What a minibinder meets on a biotin carboxyl carrier protein

What does a binder find when it settles on this target, the biotin carboxyl carrier protein of acetyl-CoA carboxylase from Spirochaetales? It finds a greasy patch shared by a short helix and a strand, a strand edge with backbone free to pair, and a ridge of methionines with a lysine among them. Our binder is a 69-residue minibinder with two helices and a closing strand. Its structures and every effect on binding described here are computed by a prediction model, not measured in a laboratory.

Target sequence: MNENFIIELMKTFDKSSIASFELSQNGATISLKKANAPQTAANSFAAQSQSANNTGSSQIAEQSSASGVQIQPVTDIPAEKKDVGVAIKSPIVGTFYRSPSPDAPPYVDVGKTVKKGQPLCILEAMKMMNTLEAEFDCVVEKVLVSNGDLVEFDQPLFMVRTL
Starting binder sequence: PSYPERREAYAEAFQRDARESGAELRREYPGVSAADRRAFLRMILLIMEYMFEAGLPVPTPPRVRVELQ

In silico complex, binder last:
């Protein structure tokens, strides 16, 4: 058994806003629950939660020394080009990969012209690799997801301009 | 079923279960964030990968229940 599965499951659960998750399948049940109420271990672990709420720490995050970096706001002006494109959406749930292997260049980049049938990305689930191909000739205008991101069914992956 | 056939069947089961459970999540929590939807799907994927590696038979449709904060 791979104990890394348990660690990854708990990390994913902890990072989310999901308060409880229960899956029952084949007579087995997995149940995860966060502390719903901050019932300070009044169940007497001897752990005491002080009322020192984290109110004071929030302002410190604003003092990052990343000064000098000018992040352009959202300035990609897609509104005037909203008819530029069609979203190419994921036909399955899985992990998005831009290339067939870590050492390979990505299948496509912004500005690249692709032909019908040309591979765009890999979608992987349950160790099954599915190549997503362009269904028409197009120019890639945006790549909407990052390498390694899990994507949902029908999630937009690329914005393209049809040719 | 052989190992390759069982993996393929698991992959099909995952796609079905992810779509159905994801749709149920959206019905129960219409305002659910994209990040939480993806975390939910990743949890299902991790569990099903574990079940496959443990040699368990292809699962029937799961019962999944969630609560958001």

On the target, the greasy patch is Phe5, Leu9, Phe13, Phe21 and Leu23, the open strand edge runs from Ala19 to Gln25, and the ridge is Met126, Lys127 and Met128. Glu152 adds a negative charge nearby. The binder's second helix covers the patch, its first helix runs along the ridge, and its strand pairs with the open edge.

1. So if I introduce Ala39Phe and Leu41Gln into the starting design, does binding go down? Yes, it is predicted to drop, and the start remains the best design so far. Both sit on the second helix. Phe39 gains contact with the target's Thr12 and Phe13, which Ala39 hardly reached. Leu41 lay against Val93, Leu150 and Glu152, and Gln41 keeps only Val93. Perhaps the polar side chain suits this greasy spot less well, though the two mutations are not separated.

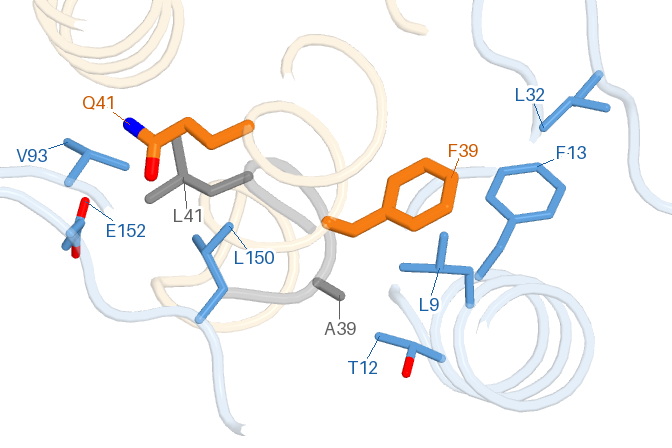
Ala39Phe and Leu41Gln, with the old side chains gray, the new ones orange and the target's residues blue, among them Thr12, Phe13, Val93 and Leu150. Each close-up shows one of several predicted models, with close polar atoms joined by dashes; the text goes by what most predictions agree on, which may be fewer bonds.

2. Is the Phe52Gly, Arg63Ser variant predicted to be the better binder here? No, it is predicted worse, so the start stays in place. Phe52, late in the second helix, only grazes the target's Met126, and Gly52 touches nothing. On the strand, Ser63 keeps the backbone pairing with Ser24 that Arg63 had. Nearby, the binder's Thr60 loses a backbone hydrogen bond to Gln25. The lost aromatic bulk may matter, but these contacts explain little.

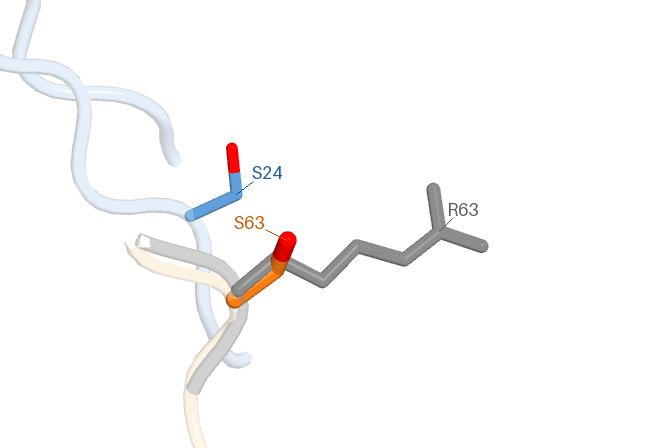
Arg63Ser beside the target's Ser24, with the old binder laid onto the new pose.

3. Any binding penalty from Arg7Val, Ala11Leu, Ala18Lys and Arg26Met, all on the first helix? Yes, a large one is predicted, and the start is kept. Arg7 hydrogen-bonds through its side chain to the backbone of the target's Met126 and lies over Lys127 and Met128. Ala11 rests on both methionines, Ala18 on Val93, and Arg26 forms a salt bridge with Glu152. The mutant's placement is too uncertain to read new contacts, but neither valine nor methionine carries the charge arginine had.

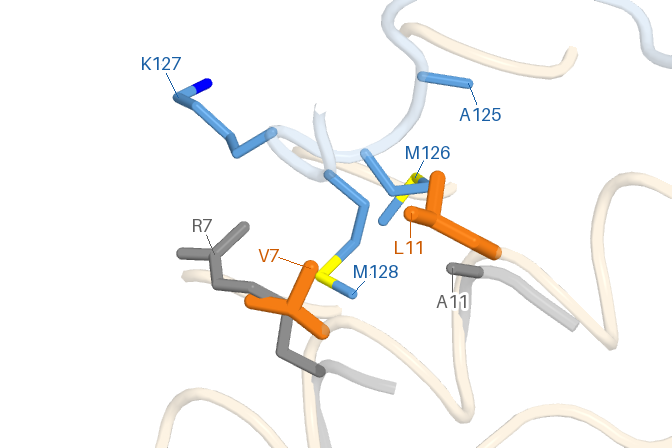
Arg7Val and Ala11Leu near the target's Met126, Lys127 and Met128, with the variant laid onto the earlier design's pose.

4. Tell me if Arg42Leu with Pro62Ala compromises binding. It doesn't; the prediction is stronger binding, and this mutant becomes the best design so far. Leu42, on the second helix, touches the target's Thr12 just as Arg42 did, and Ala62, in the loop before the strand, keeps Pro62's contacts with Leu23 and Gln25. Elsewhere Asp17 gains a hydrogen bond to Gln25 and Ile44 reaches Leu23. An uncharged side chain at 42 may suit the greasy surroundings, but neither mutation is tested alone.

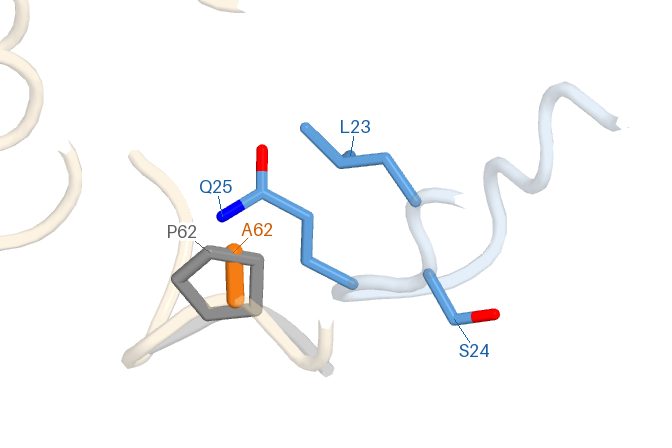
Pro62Ala near the target's Leu23, Ser24 and Gln25, with the old binder laid onto the new pose.

5. What's the binding outcome of Glu53Ala, Pro59Phe, Val64Ala and Arg65Lys? A predicted reduction, so the best design is unchanged. Glu53 touched the target's Phe5, and Ala53 touches nothing. Phe59 swaps Gln25 for Asn26. On the strand, Val64 pressed on Phe21 and Leu23, while Ala64 only brushes Glu22 and Leu23. Lys65 keeps the backbone pairing with Glu22 but not Arg65's salt bridge to it. Less greasy surface and a lost charge pair both plausibly contribute.

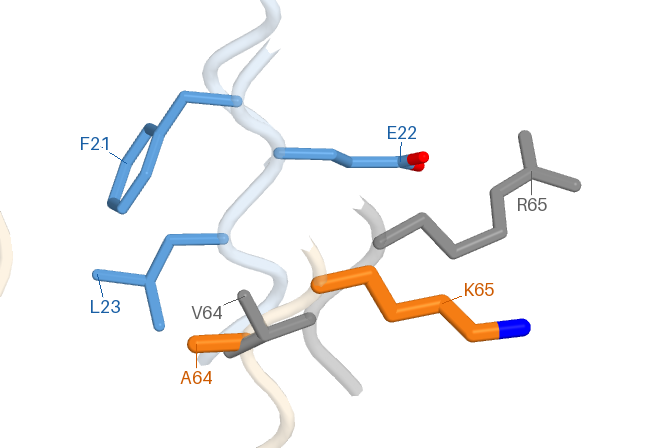
Val64Ala and Arg65Lys beside the target's Phe21, Glu22 and Leu23.

6. So if I introduce Pro4Leu and Glu67Arg, does binding go down? No, it is predicted to go up, and this mutant is the new best. Pro4, at the start of the first helix, had no steady contact, whereas Leu4 rests on the target's Met128. Arg67, on the strand, keeps the backbone pairing with Ala19 and Ser20 but gives up Glu67's side-chain hydrogen bond to Ser20. The new greasy contact at Leu4 may help, though the pair can't be split.

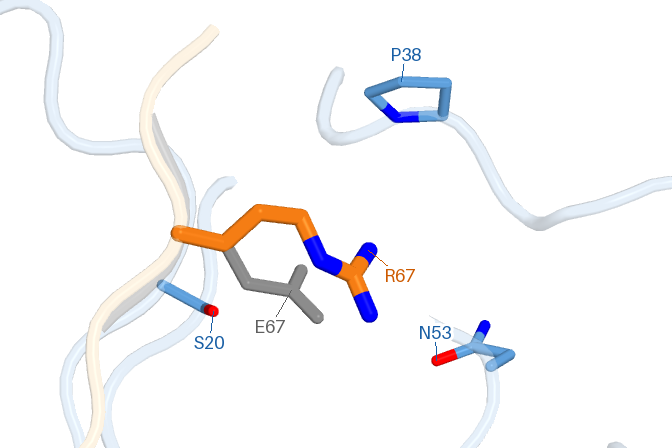
Glu67Arg near the target's Ser20, Pro38 and Asn53, with the old binder laid onto the new pose.

7. Is the Leu46Ala, Gln69Leu variant predicted to be the better binder? No, predicted worse, and it is not carried forward. Leu46, on the second helix, covers the target's Glu8 and Leu9, while the smaller Ala46 reaches only Leu9. At the binder's end, Leu69 keeps Gln69's backbone pairing with Ser17 and its contacts with Ser17 and Ala19. The shrunken side chain at 46 is the likelier cause, since little changes at 69.

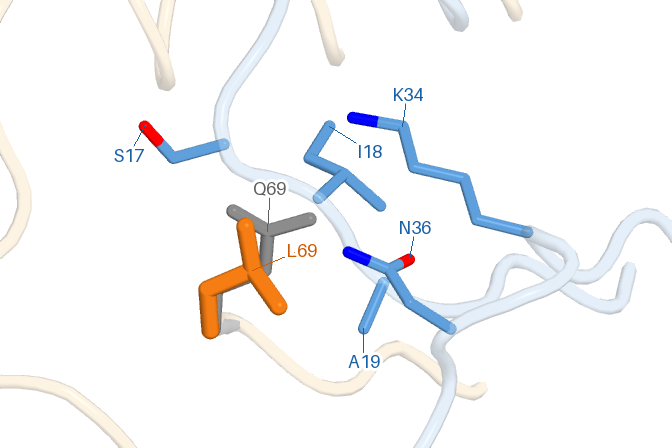
Gln69Leu near the target's Ser17, Ile18 and Ala19.

8. Any binding penalty from Phe40Trp and Arg67Gln? Yes, a large one is predicted, and the best design stands. Yet Trp40, on the second helix, still covers the target's Phe21 as Phe40 did. Gln67 holds the backbone pairing with Ala19 and Ser20 and even adds a side-chain hydrogen bond to Ser20. Only Tyr50's contact with Ile6 goes missing. Tryptophan's extra size may fit poorly, but the contacts don't account for so large a fall.

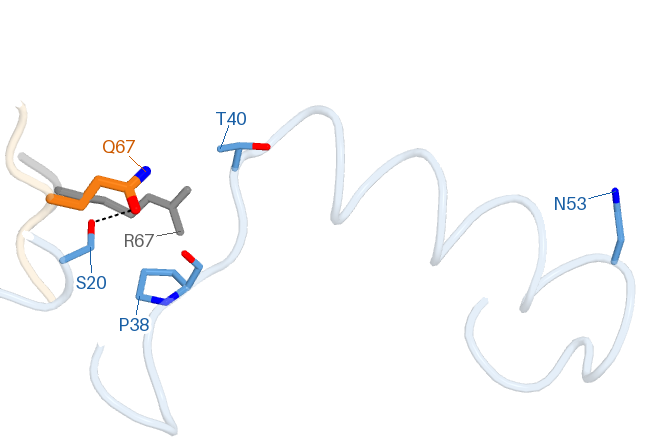
Arg67Gln near the target's Ser20, Pro38, Thr40 and Asn53.

9. Tell me if Ile44Glu, Glu49Gln, Arg63Glu and Val64Ala together compromise binding. Yes, badly, by the prediction, and the best design is retained. Ile44 sat on the target's Phe21 and Leu23, and Glu44 has no steady contact. Gln49 still touches Met126 but loses Phe5 and the salt bridge that Glu49 made with Lys127. Ala64 merely brushes Glu22 and Leu23, where Val64 covered Phe21 and Leu23. Glu63 keeps the pairing with Ser24. A charge placed against a greasy patch is a plausible culprit, among four changes.

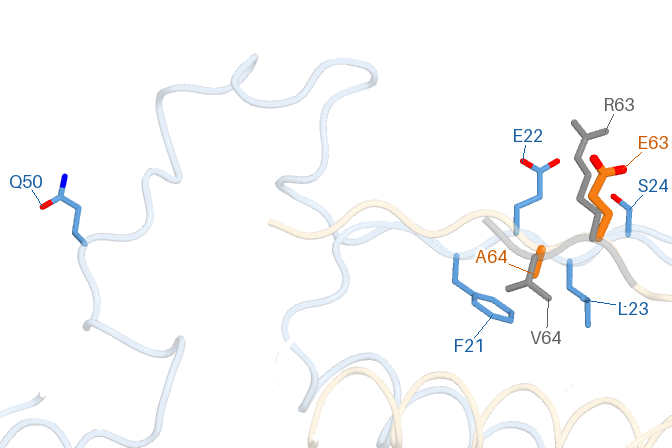
Arg63Glu and Val64Ala beside the target's Phe21, Glu22, Leu23 and Ser24.

10. What's the binding outcome of Glu8Ser and Glu49Ala? A reduction, the model predicts, so nothing is carried forward. On the first helix, Glu8 lies against the target's Met128, which the shorter Ser8 only skims. On the second, Ala49 keeps Phe5 and Met126 but cannot keep Glu49's salt bridge with Lys127, having no charge. Either loss could be responsible.

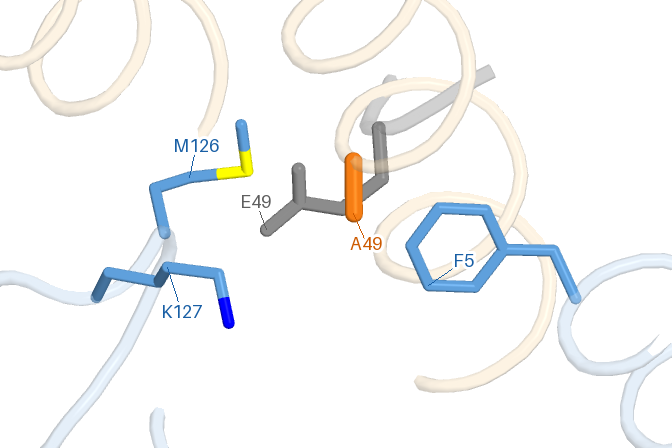
Glu49Ala near the target's Phe5, Met126 and Lys127.

11. So if I introduce Arg19Leu and Ala62Ile, does binding go down? Yes, a drop is predicted, and the best design holds its place. The mutated positions hardly show why. Leu19, on the first helix, touches the target's Phe153 as Arg19 did, and Ile62 meets Leu23 and Gln25 as Ala62 did. Away from them, Asp17 loses its hydrogen bond to Gln25 and Tyr50 its contact with Ile6. The bulkier Ile62 may disturb its neighbors, but that is a guess.

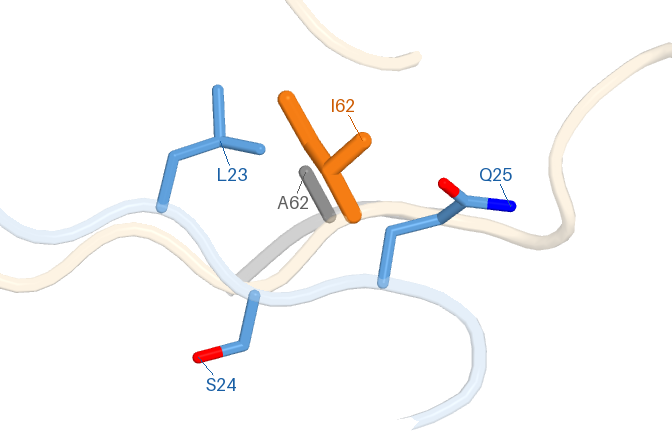
Ala62Ile near the target's Leu23, Ser24 and Gln25.

12. Is the variant with Asp17Leu, Glu28Arg, Pro61Gly and Val66Ala predicted to be the better binder? Yes, predicted better, and it becomes the best design so far. Leu17 trades Asp17's hydrogen bond to the target's Gln25 for a light brush with Leu23. Position 28 has no steady contact before or after. Gly61 makes a backbone hydrogen bond to Gln25, as does its neighbor Ala62, while Thr60 loses its bonds to Gln25 and Asn26. Ala66 touches Phe21 where Val66 touched Ile18. Glycine's freer backbone may help the loop, but four mutations share the gain.

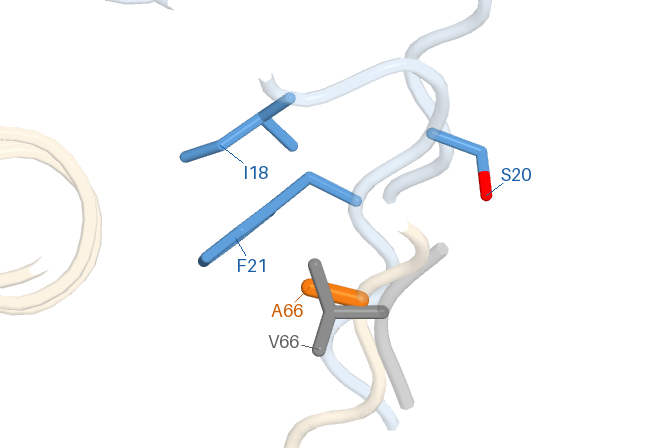
Val66Ala near the target's Ile18, Ser20 and Phe21.

13. Any binding penalty from Glu8Tyr and Arg63Leu? None predicted, and no bonus either, so the best design stays as it is. Tyr8 rests on the target's Met128 as Glu8 did, and Leu63 keeps the backbone pairing with Ser24. Gly61 loses its bond to Gln25 without a visible cost overall. The steady result fits contacts that are largely preserved.

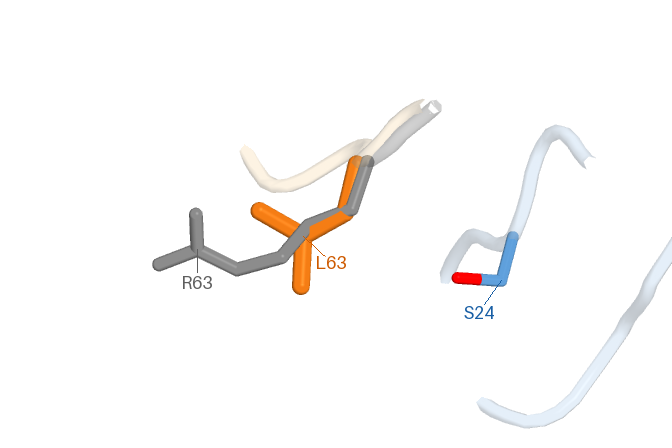
Arg63Leu beside the target's Ser24, with the old binder laid onto the new pose.

14. Tell me if Leu17Phe and Arg63Tyr compromise binding. Yes, binding is predicted to weaken, and the best design is kept. Phe17 loses even Leu17's light touch on the target's Leu23. Tyr63 keeps the pairing with Ser24 and also leans on that residue. Meanwhile, Gly61 and Ala62 both lose their backbone hydrogen bonds to Gln25. Two bulky aromatics near this loop may be what disturbs it.

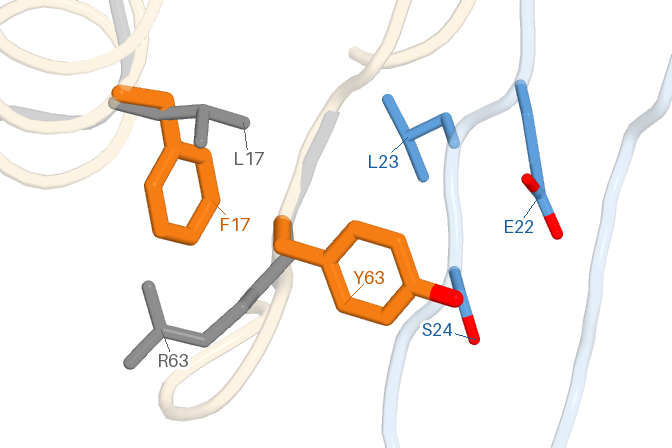
Leu17Phe and Arg63Tyr near the target's Glu22, Leu23 and Ser24.

15. What's the binding outcome of Tyr50Phe and Gly61Ser? No meaningful shift is predicted, and the best design remains. Phe50, on the second helix, keeps Tyr50's contacts with the target's Phe5 and Ile6 but not Met1. Ser61 retains the backbone bond to Gln25 and adds side-chain hydrogen bonds to Gln25 and Asn26. Position 50 keeps its aromatic ring, which may be why little changes.

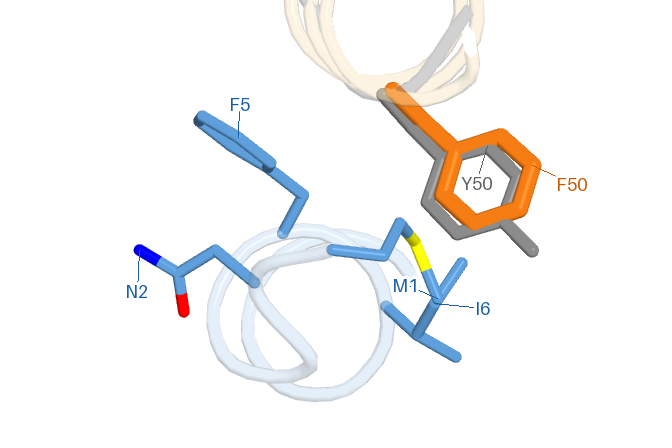
Tyr50Phe near the target's Met1, Asn2, Phe5 and Ile6.

16. So if I introduce Asp36Glu and Val64Ile, does binding go down? No, it is predicted to hold steady, and the best design is unchanged. Asp36, at the start of the second helix, hydrogen-bonds to the backbone of the target's Ser17, and Glu36 bonds to that serine's side chain instead. Ile64 covers Phe21 and Leu23 just as Val64 does. Each mutation keeps the character of the side chain, acidic in one case and greasy in the other.

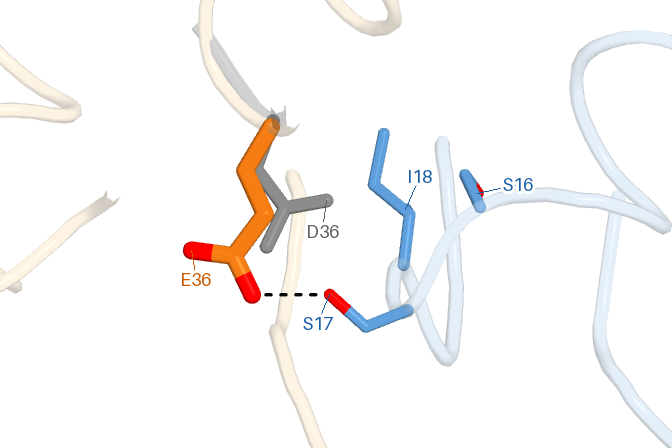
Asp36Glu near the target's Ser16, Ser17 and Ile18.

17. Is the variant with Arg7Lys, Leu45Gly, Leu46Ile and Glu49Val predicted to be the better binder? No, predicted worse, so it is set aside. Lys7 shifts its hydrogen bond from the backbone of the target's Met126 to that of Lys127 and no longer covers Met126. Gly45 loses Leu45's contact with Met126. Ile46 keeps Glu8 and Leu9 and adds Phe5. Val49 loses Phe5 and the salt bridge to Lys127. With no side chain at 45 and no charge at 49, the hold on the ridge probably loosens.

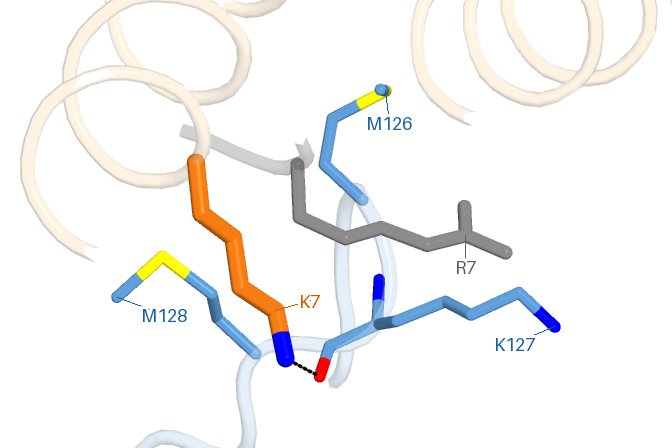
Arg7Lys near the target's Met126, Lys127 and Met128.

Which design comes out on top? The one carrying Pro4Leu, Asp17Leu, Glu28Arg, Arg42Leu, Pro61Gly, Pro62Ala, Val66Ala and Glu67Arg, which is predicted to bind far better than the start.

Best design sequence: PSYLERREAYAEAFQRLARESGAELRRRYPGVSAADRRAFLLMILLIMEYMFEAGLPVPTGARVRARLQ

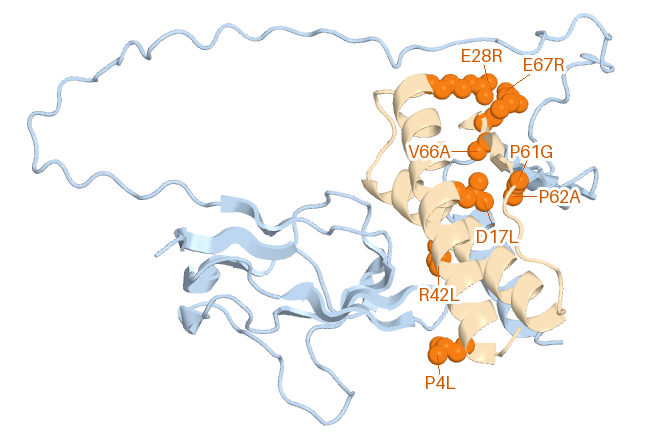
The whole complex, with the target pale blue, the binder pale orange, and the side chains that differ from the start shown as orange spheres.

So what does this target want from a binder? The predictions favor a greasy second helix over the target's Phe5, Leu9, Phe21 and Leu23, with Ile44 and a full-sized side chain at 46, and an aromatic ring at 50. On the strand, 64 wants valine or isoleucine, since alanine appears only in weaker mutants. Position 63 tolerates leucine, and its pairing is made by backbone whatever the side chain.

Along the methionine ridge, the predictions favor Arg7 and Glu49. Every replacement tried at either position falls in a weaker mutant, and each one at 49 loses the salt bridge to Lys127, though always in company with other mutations. Position 8 accepts glutamate or tyrosine, both of which reach Met128, and 36 accepts either acid. In the loop, glycine or serine serves at 61. What is best avoided is a charge facing the greasy patch, a shrunken side chain where the helix or strand covers it, and, more tentatively, added bulk at 17, 40 and 62.